User: Which surface of this Pseudomonadota protein-tyrosine-phosphatase does my 92-residue minibinder cover?

Target: MSTYSILLVCTDNLCRSPTAEEVLRQKAIQHGLTDQVRVASAATHDFNTGEPVDFHAQKHAMRRGYDLSGLRARLLHADDFERFDLILAMEESNLLLLRLSCPQKYHDKLHYFTQYCSDPASQDVPDPFYGQPQDFEHVLDVIEDGCEGVLIAVNEEIDHDD

Starting binder: SNKLNEYLDRVEAAAPQMADVVAELKELLREVAAVIENMPEYRGDPPVIKRNRDILYVVSNFAELFVDRHPQMKDEGIEFRRLIGEQIEKLR

The two are predicted to dock like this:
């Protein structure tokens, strides 16, 4: 009955976290969890608020059926630590900010995104922003893998006796 | 600088439960200051430059989030972020 809320966090909210937001949303639909899972994303940096997702990220995501065109960057807010049940950092500096700013009682919500990947090459999701087309495809592969793992874990947390 | 640490002391005074966080922020700033003081040696090492700029952005954004819970420190937070910005520019 209650909604399980997931926040994806990266530096700019222009590439990694908005892609993960939409991939996770679509996979939640595929898992039959549309009404039970809420997904959002945010930036640790305040330079991009209101900006659309990076054009190359949009292009690569669309080829896989993920439409990012309606998403806009937003800054992480202090209330997010209470509002979300699971908060996933794309890289080390994102998790550092979250840990330093989050009230201790909510620290068990904070995780690396790649913790949910089946065989991650590194702790960080690489930033494709200045990369080649294959870097955007690689990040999408990592994001799809991690989002599947997230939903498996979250499905175990959702109360199915309702 | 002393002004950066003075801000963090005020954070601890306003939120004593954050003493460990304040200590960690001070240590991060001290490590960045050491890199800045040795910039000629690090100019050709982009990963070191990036990591230290990322740390400064984290510290700056900490102040922004802290003000959300402690609006009475808004002016101090603005000045702190300005001073952090000056340090970021030294890592170009």

Model: It covers a helical patch containing target L96, L97, R99 and L100, and extends to target T44 through F47 and L76 through A78. Binder helix 3 supplies most contacts, with helix 2 alongside. All structures and binding outcomes here are computed predictions, not measurements.

User: Taking that binder as the baseline, what does F62R do?

Model: Predicted affinity falls sharply. Binder F62, on helix 3, rests against target L100, whereas the arginine candidate has no reliable placement. A charged group is probably a poor substitute for an aromatic ring beside this hydrophobic patch.

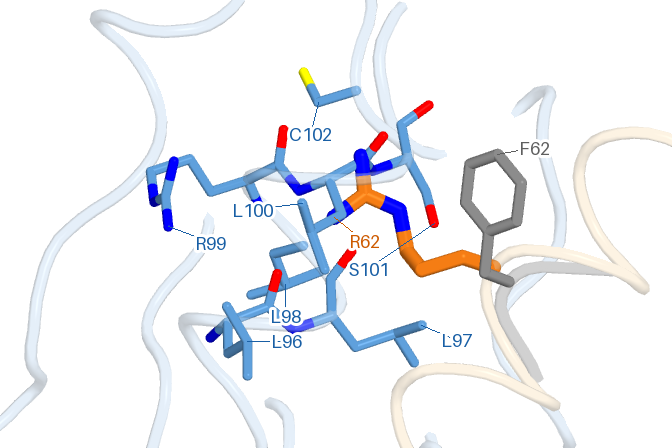
F62R overlaid on the earlier pose, with the old side chain gray, the new one orange, and target L96 through C102 blue. Each close-up shows one of several predicted models, with close polar atoms joined by dashes; the description keeps to bonds found in a majority of the models.

User: What about E24D on helix 2?

Model: It is predicted to weaken binding. Binder E24 forms a salt bridge with target R99 and touches target L100. Aspartate keeps the charge but is one carbon shorter, so reach may matter, although its contacts are uncertain.

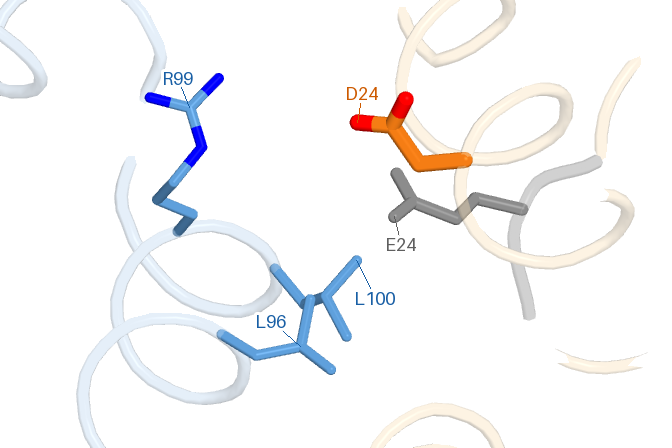
E24D beside target L96, R99 and L100.

User: And reversing a charge with R69E?

Model: Computed binding goes down. Binder R69, on helix 3, lies against target A78 and hydrogen bonds to its backbone. This candidate has no dependable pose, but glutamate might be repelled by nearby target D79.

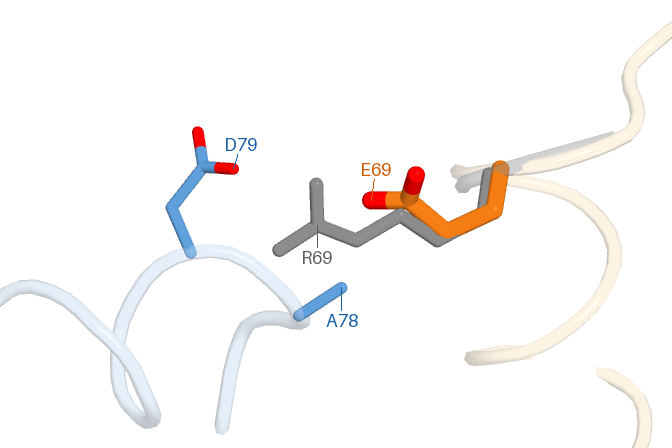
R69E superimposed on the earlier pose, near target A78 and D79.

User: How does L28F fare?

Model: This mutation is predicted to impair binding. Binder L28, on helix 2, only grazes target L96 and L100. A larger ring could crowd the interface or the binder's own helices, but the complex is too uncertain to tell.

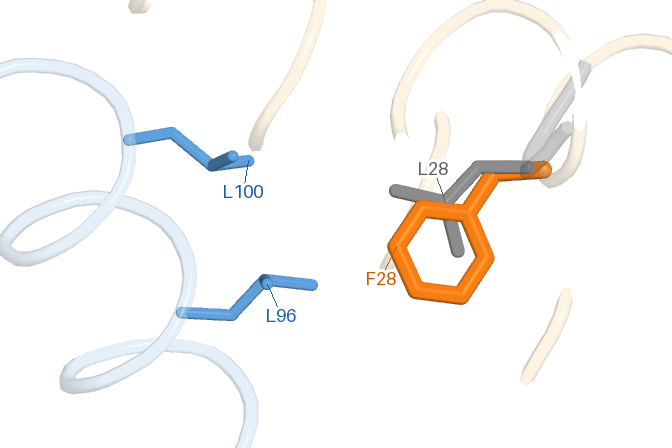
L28F placed on the earlier pose, with target L96 and L100.

User: What happens with R69H?

Model: Predicted affinity falls. Histidine is shorter, more rigid and mostly neutral, and may fit against target A78 less readily than arginine. No trustworthy arrangement emerges to confirm that.

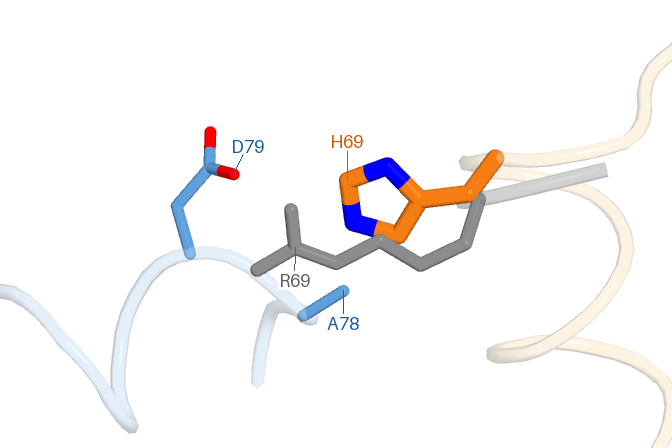
R69H next to target A78 and D79.

User: What does Y57E do?

Model: It is predicted to weaken binding. Binder Y57, on helix 3, meets the rings of target H45 and F47. Glutamate leaves the docking uncertain, plausibly because it replaces a broad aromatic surface with a small charged group.

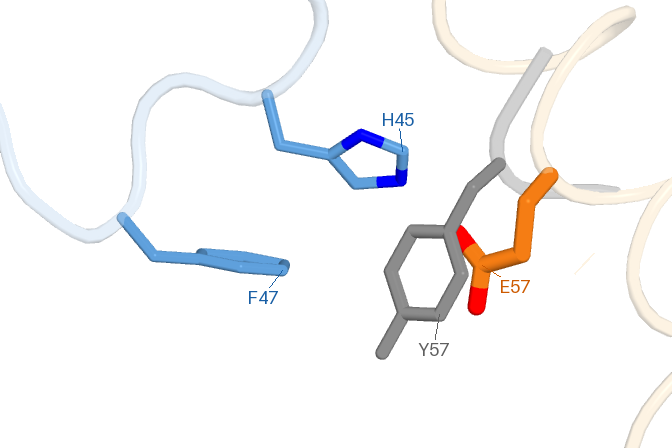
Y57E with target H45 and F47.

User: How about R69Q?

Model: Computed binding is about the same, so the starting design remains the baseline. Glutamine still touches target A78 but lacks arginine's hydrogen bond to its backbone, suggesting that this bond is dispensable.

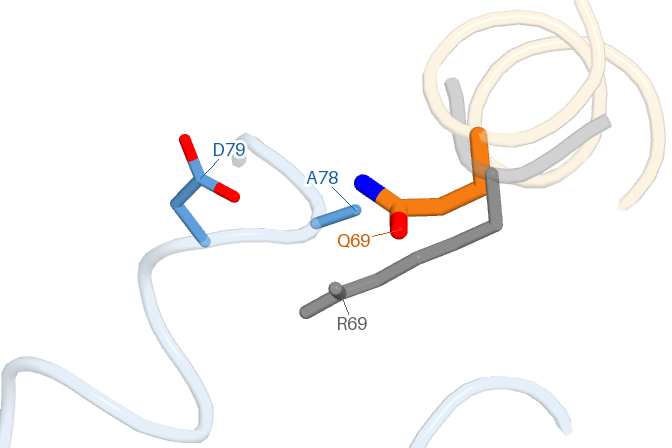
R69Q alongside target A78 and D79.

User: What does V21Q change?

Model: Predicted affinity rises, and this candidate becomes the baseline. On helix 2, glutamine contacts target L100 just as valine does. Binder L25 now also reaches that leucine, and binder D54 no longer sits near the like charge of target E91. The benefit may therefore come from a subtle reseating of the binder.

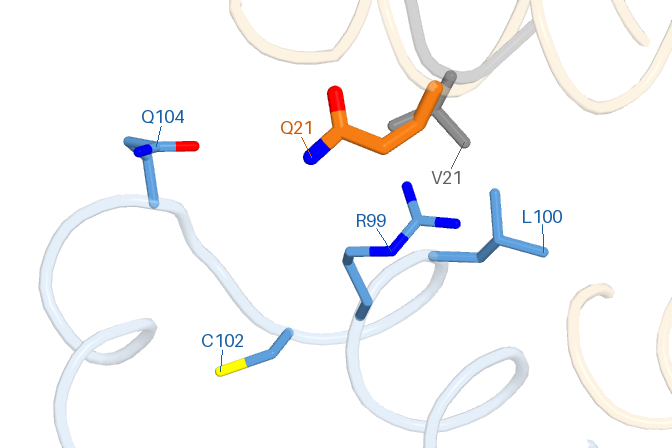
V21Q near target R99, L100, C102 and Q104.

User: On that baseline, what about F62L?

Model: Computed binding goes down steeply. Leucine keeps phenylalanine's contacts with target L100 and S101 and adds target L97. However, binder L25 loses target L100, and binder L65 loses target L76 and H77. Hydrophobicity alone seems insufficient, and the ring may help position its neighbors.

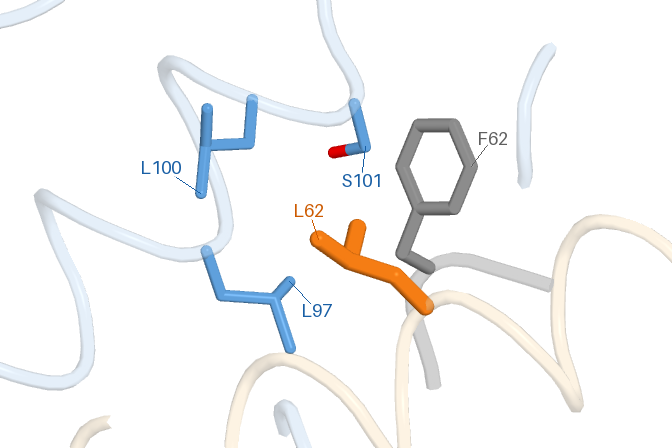
F62L among target L97, L100 and S101.

User: And V58L?

Model: It is predicted to impair binding. Either side chain on helix 3 touches target L96 and L97. With leucine, though, hydrogen bonds from binder N61 to target H45 and from binder D68 to the target A78 backbone disappear, and binder L65 leaves target L97. The extra bulk may displace the helix.

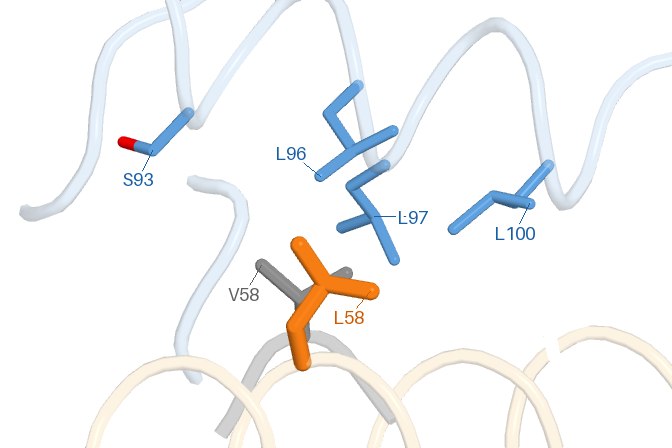
V58L with target S93, L96, L97 and L100.

User: What is the effect of N61T?

Model: Predicted affinity holds roughly steady, and the baseline keeps asparagine. Binder N61, on helix 3, hydrogen bonds to target H45 and the target T44 backbone while touching target L97. Threonine gives up the H45 bond but adds packing against T44, which may compensate.

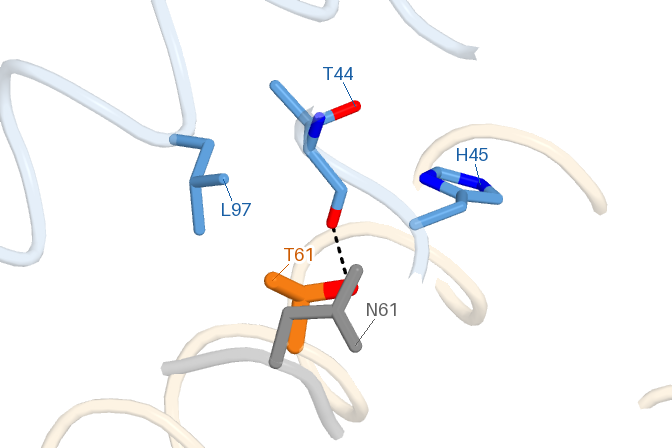
N61T beside target T44, H45 and L97.

User: How does E24Y compare?

Model: It is predicted to weaken binding greatly, and no clear pose emerges. Tyrosine cannot replace glutamate's salt bridge to target R99. Together with the aspartate candidate, this suggests that both charge and length matter.

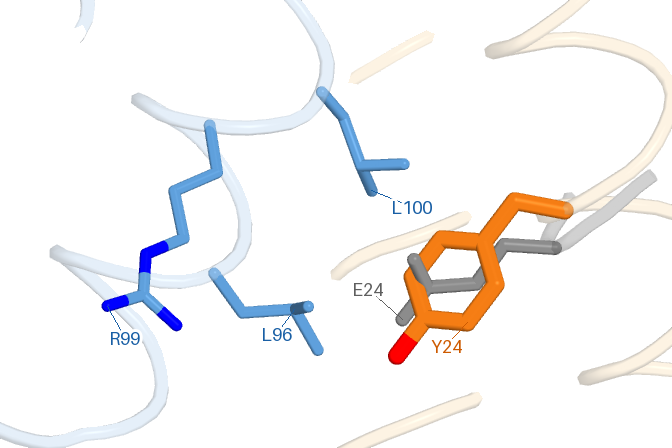
E24Y near target L96, R99 and L100.

User: What about L65R?

Model: Predicted affinity falls a long way. Binder L65, on helix 3, nestles among target L76, H77, L97 and S101, while arginine finds no lasting partner. Binder N61 also loses its hydrogen bonds, and binder Y57 loses target H45. This site probably suits a nonpolar side chain better than a long, charged one.

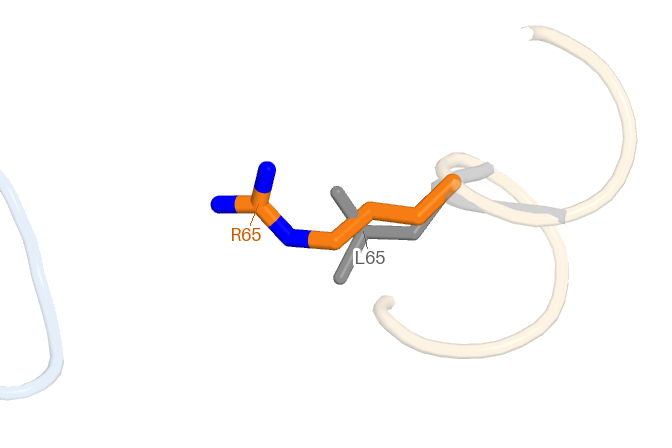
L65R, with the previous binder overlaid on the new pose.

User: What happens with R69T?

Model: It is predicted to strengthen binding greatly, and joins V21Q in the baseline. Before this mutation, binder R69 touches target A78 and, in the V21Q background, forms a salt bridge with target D79. Threonine merely brushes A78, so the contacts do not explain the gain.

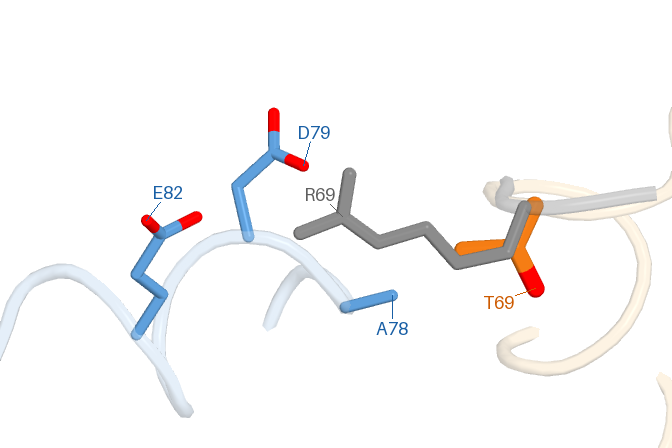
R69T with target A78, D79 and E82.

User: And L65A?

Model: Computed binding goes down. Alanine keeps none of leucine's contacts with target L76, H77, L97 and S101, presumably because it is too short. The binder shifts, bringing its Q21 to target H107 and the R99 backbone, but breaking contacts that include binder N61's hydrogen bond to the target T44 backbone.

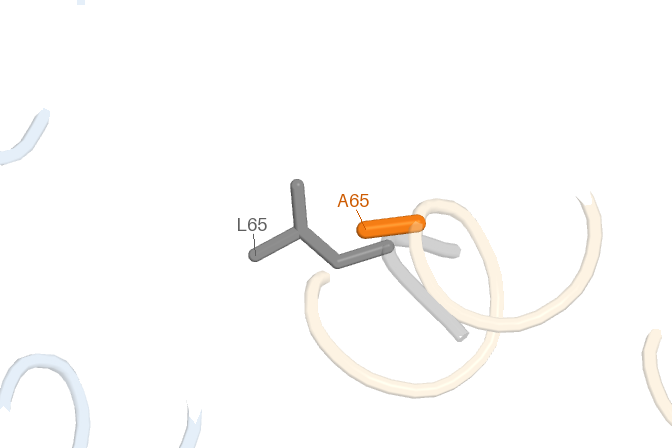
L65A, with the earlier binder superimposed on the new pose.

User: How does E24G fare?

Model: It is predicted to impair binding severely, leaving the placement unresolved. Glycine has no side chain to pair with target R99 or lean on target L100, and its flexibility may also destabilize binder helix 2.

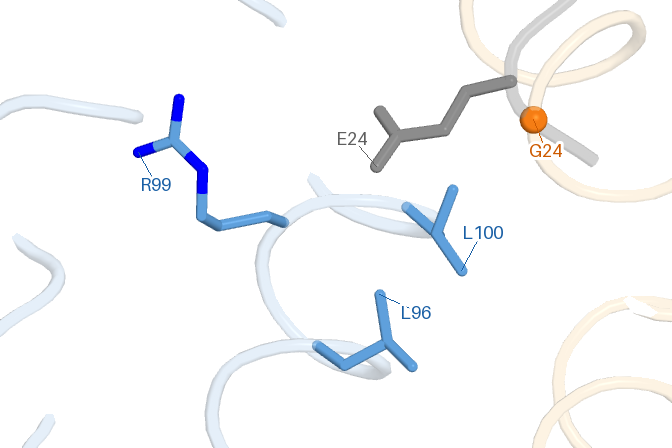
E24G alongside target L96, R99 and L100.

User: What does V58A do?

Model: Predicted affinity falls sharply. Alanine still touches target L96 and L97 but loses valine's contact with target S93. New contacts elsewhere, such as binder L28 with target L100, apparently fail to compensate. Since leucine also fares worse, this site seems to favor valine's intermediate size.

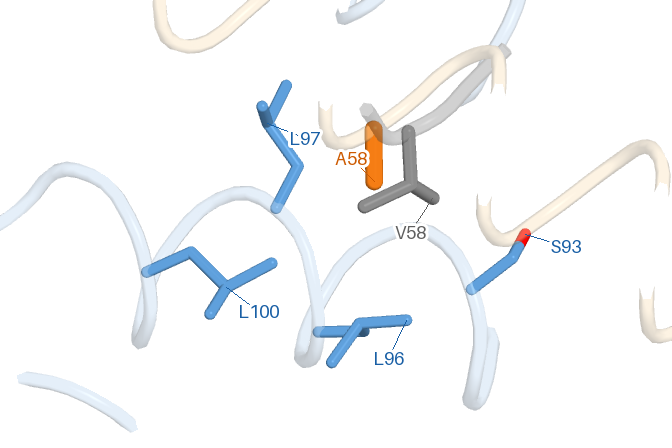
V58A among target S93, L96, L97 and L100.

User: What about E64R?

Model: Computed binding goes up, and the baseline takes this mutation. Binder E64, on helix 3, sits near the like charge of target D46. Arginine instead lies against target D46 and L75 and hydrogen bonds to the backbones of target T44 and L76. Binder R81, on helix 4, also gains a salt bridge with target D46. Relieved repulsion and new polar contacts probably both contribute.

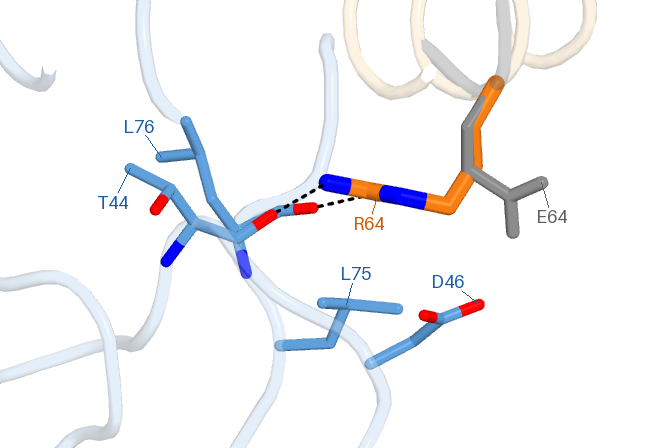
E64R beside target T44, D46, L75 and L76.

User: Which candidate is best overall?

Model: V21Q+E64R+R69T, which is predicted to improve binding greatly over the start.

Its sequence: SNKLNEYLDRVEAAAPQMADQVAELKELLREVAAVIENMPEYRGDPPVIKRNRDILYVVSNFARLFVDTHPQMKDEGIEFRRLIGEQIEKLR

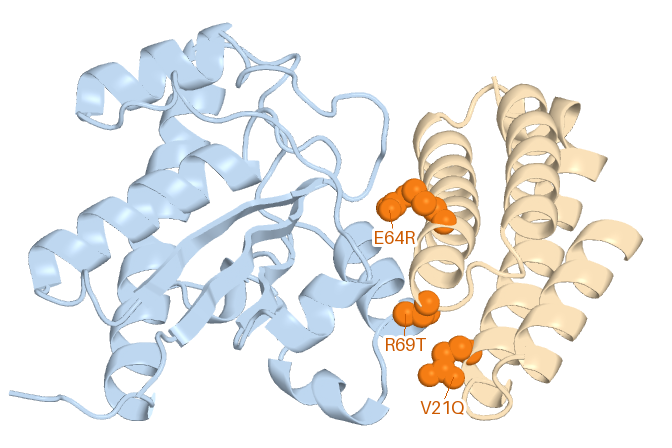
The whole V21Q+E64R+R69T complex, with the target pale blue, the binder pale orange and the mutated side chains as orange spheres.

User: What does this target want from a binder?

Model: The predictions favor a closely fitted hydrophobic center. Binder V58 offers a compact branched side chain to target L96 and L97, binder F62 lays an aromatic ring against target L100, and binder L65 spans target L76, H77, L97 and S101.

Around that center, they favor glutamate at binder position 24 for target R99, an aromatic residue at 57 for target H45, and a small hydrogen-bonding residue, asparagine or threonine, at 61 for the target T44 backbone. Arginine at binder position 64 suits the loops around target D46. Glutamine at binder position 21 and threonine at 69 are also preferred, for less certain reasons.

In the binder, the predictions argue against adding charge at 57, 62 or 65, shrinking 58, 62 or 65, enlarging 28 or 58, shortening or neutralizing E24, and placing glutamate or histidine at 69.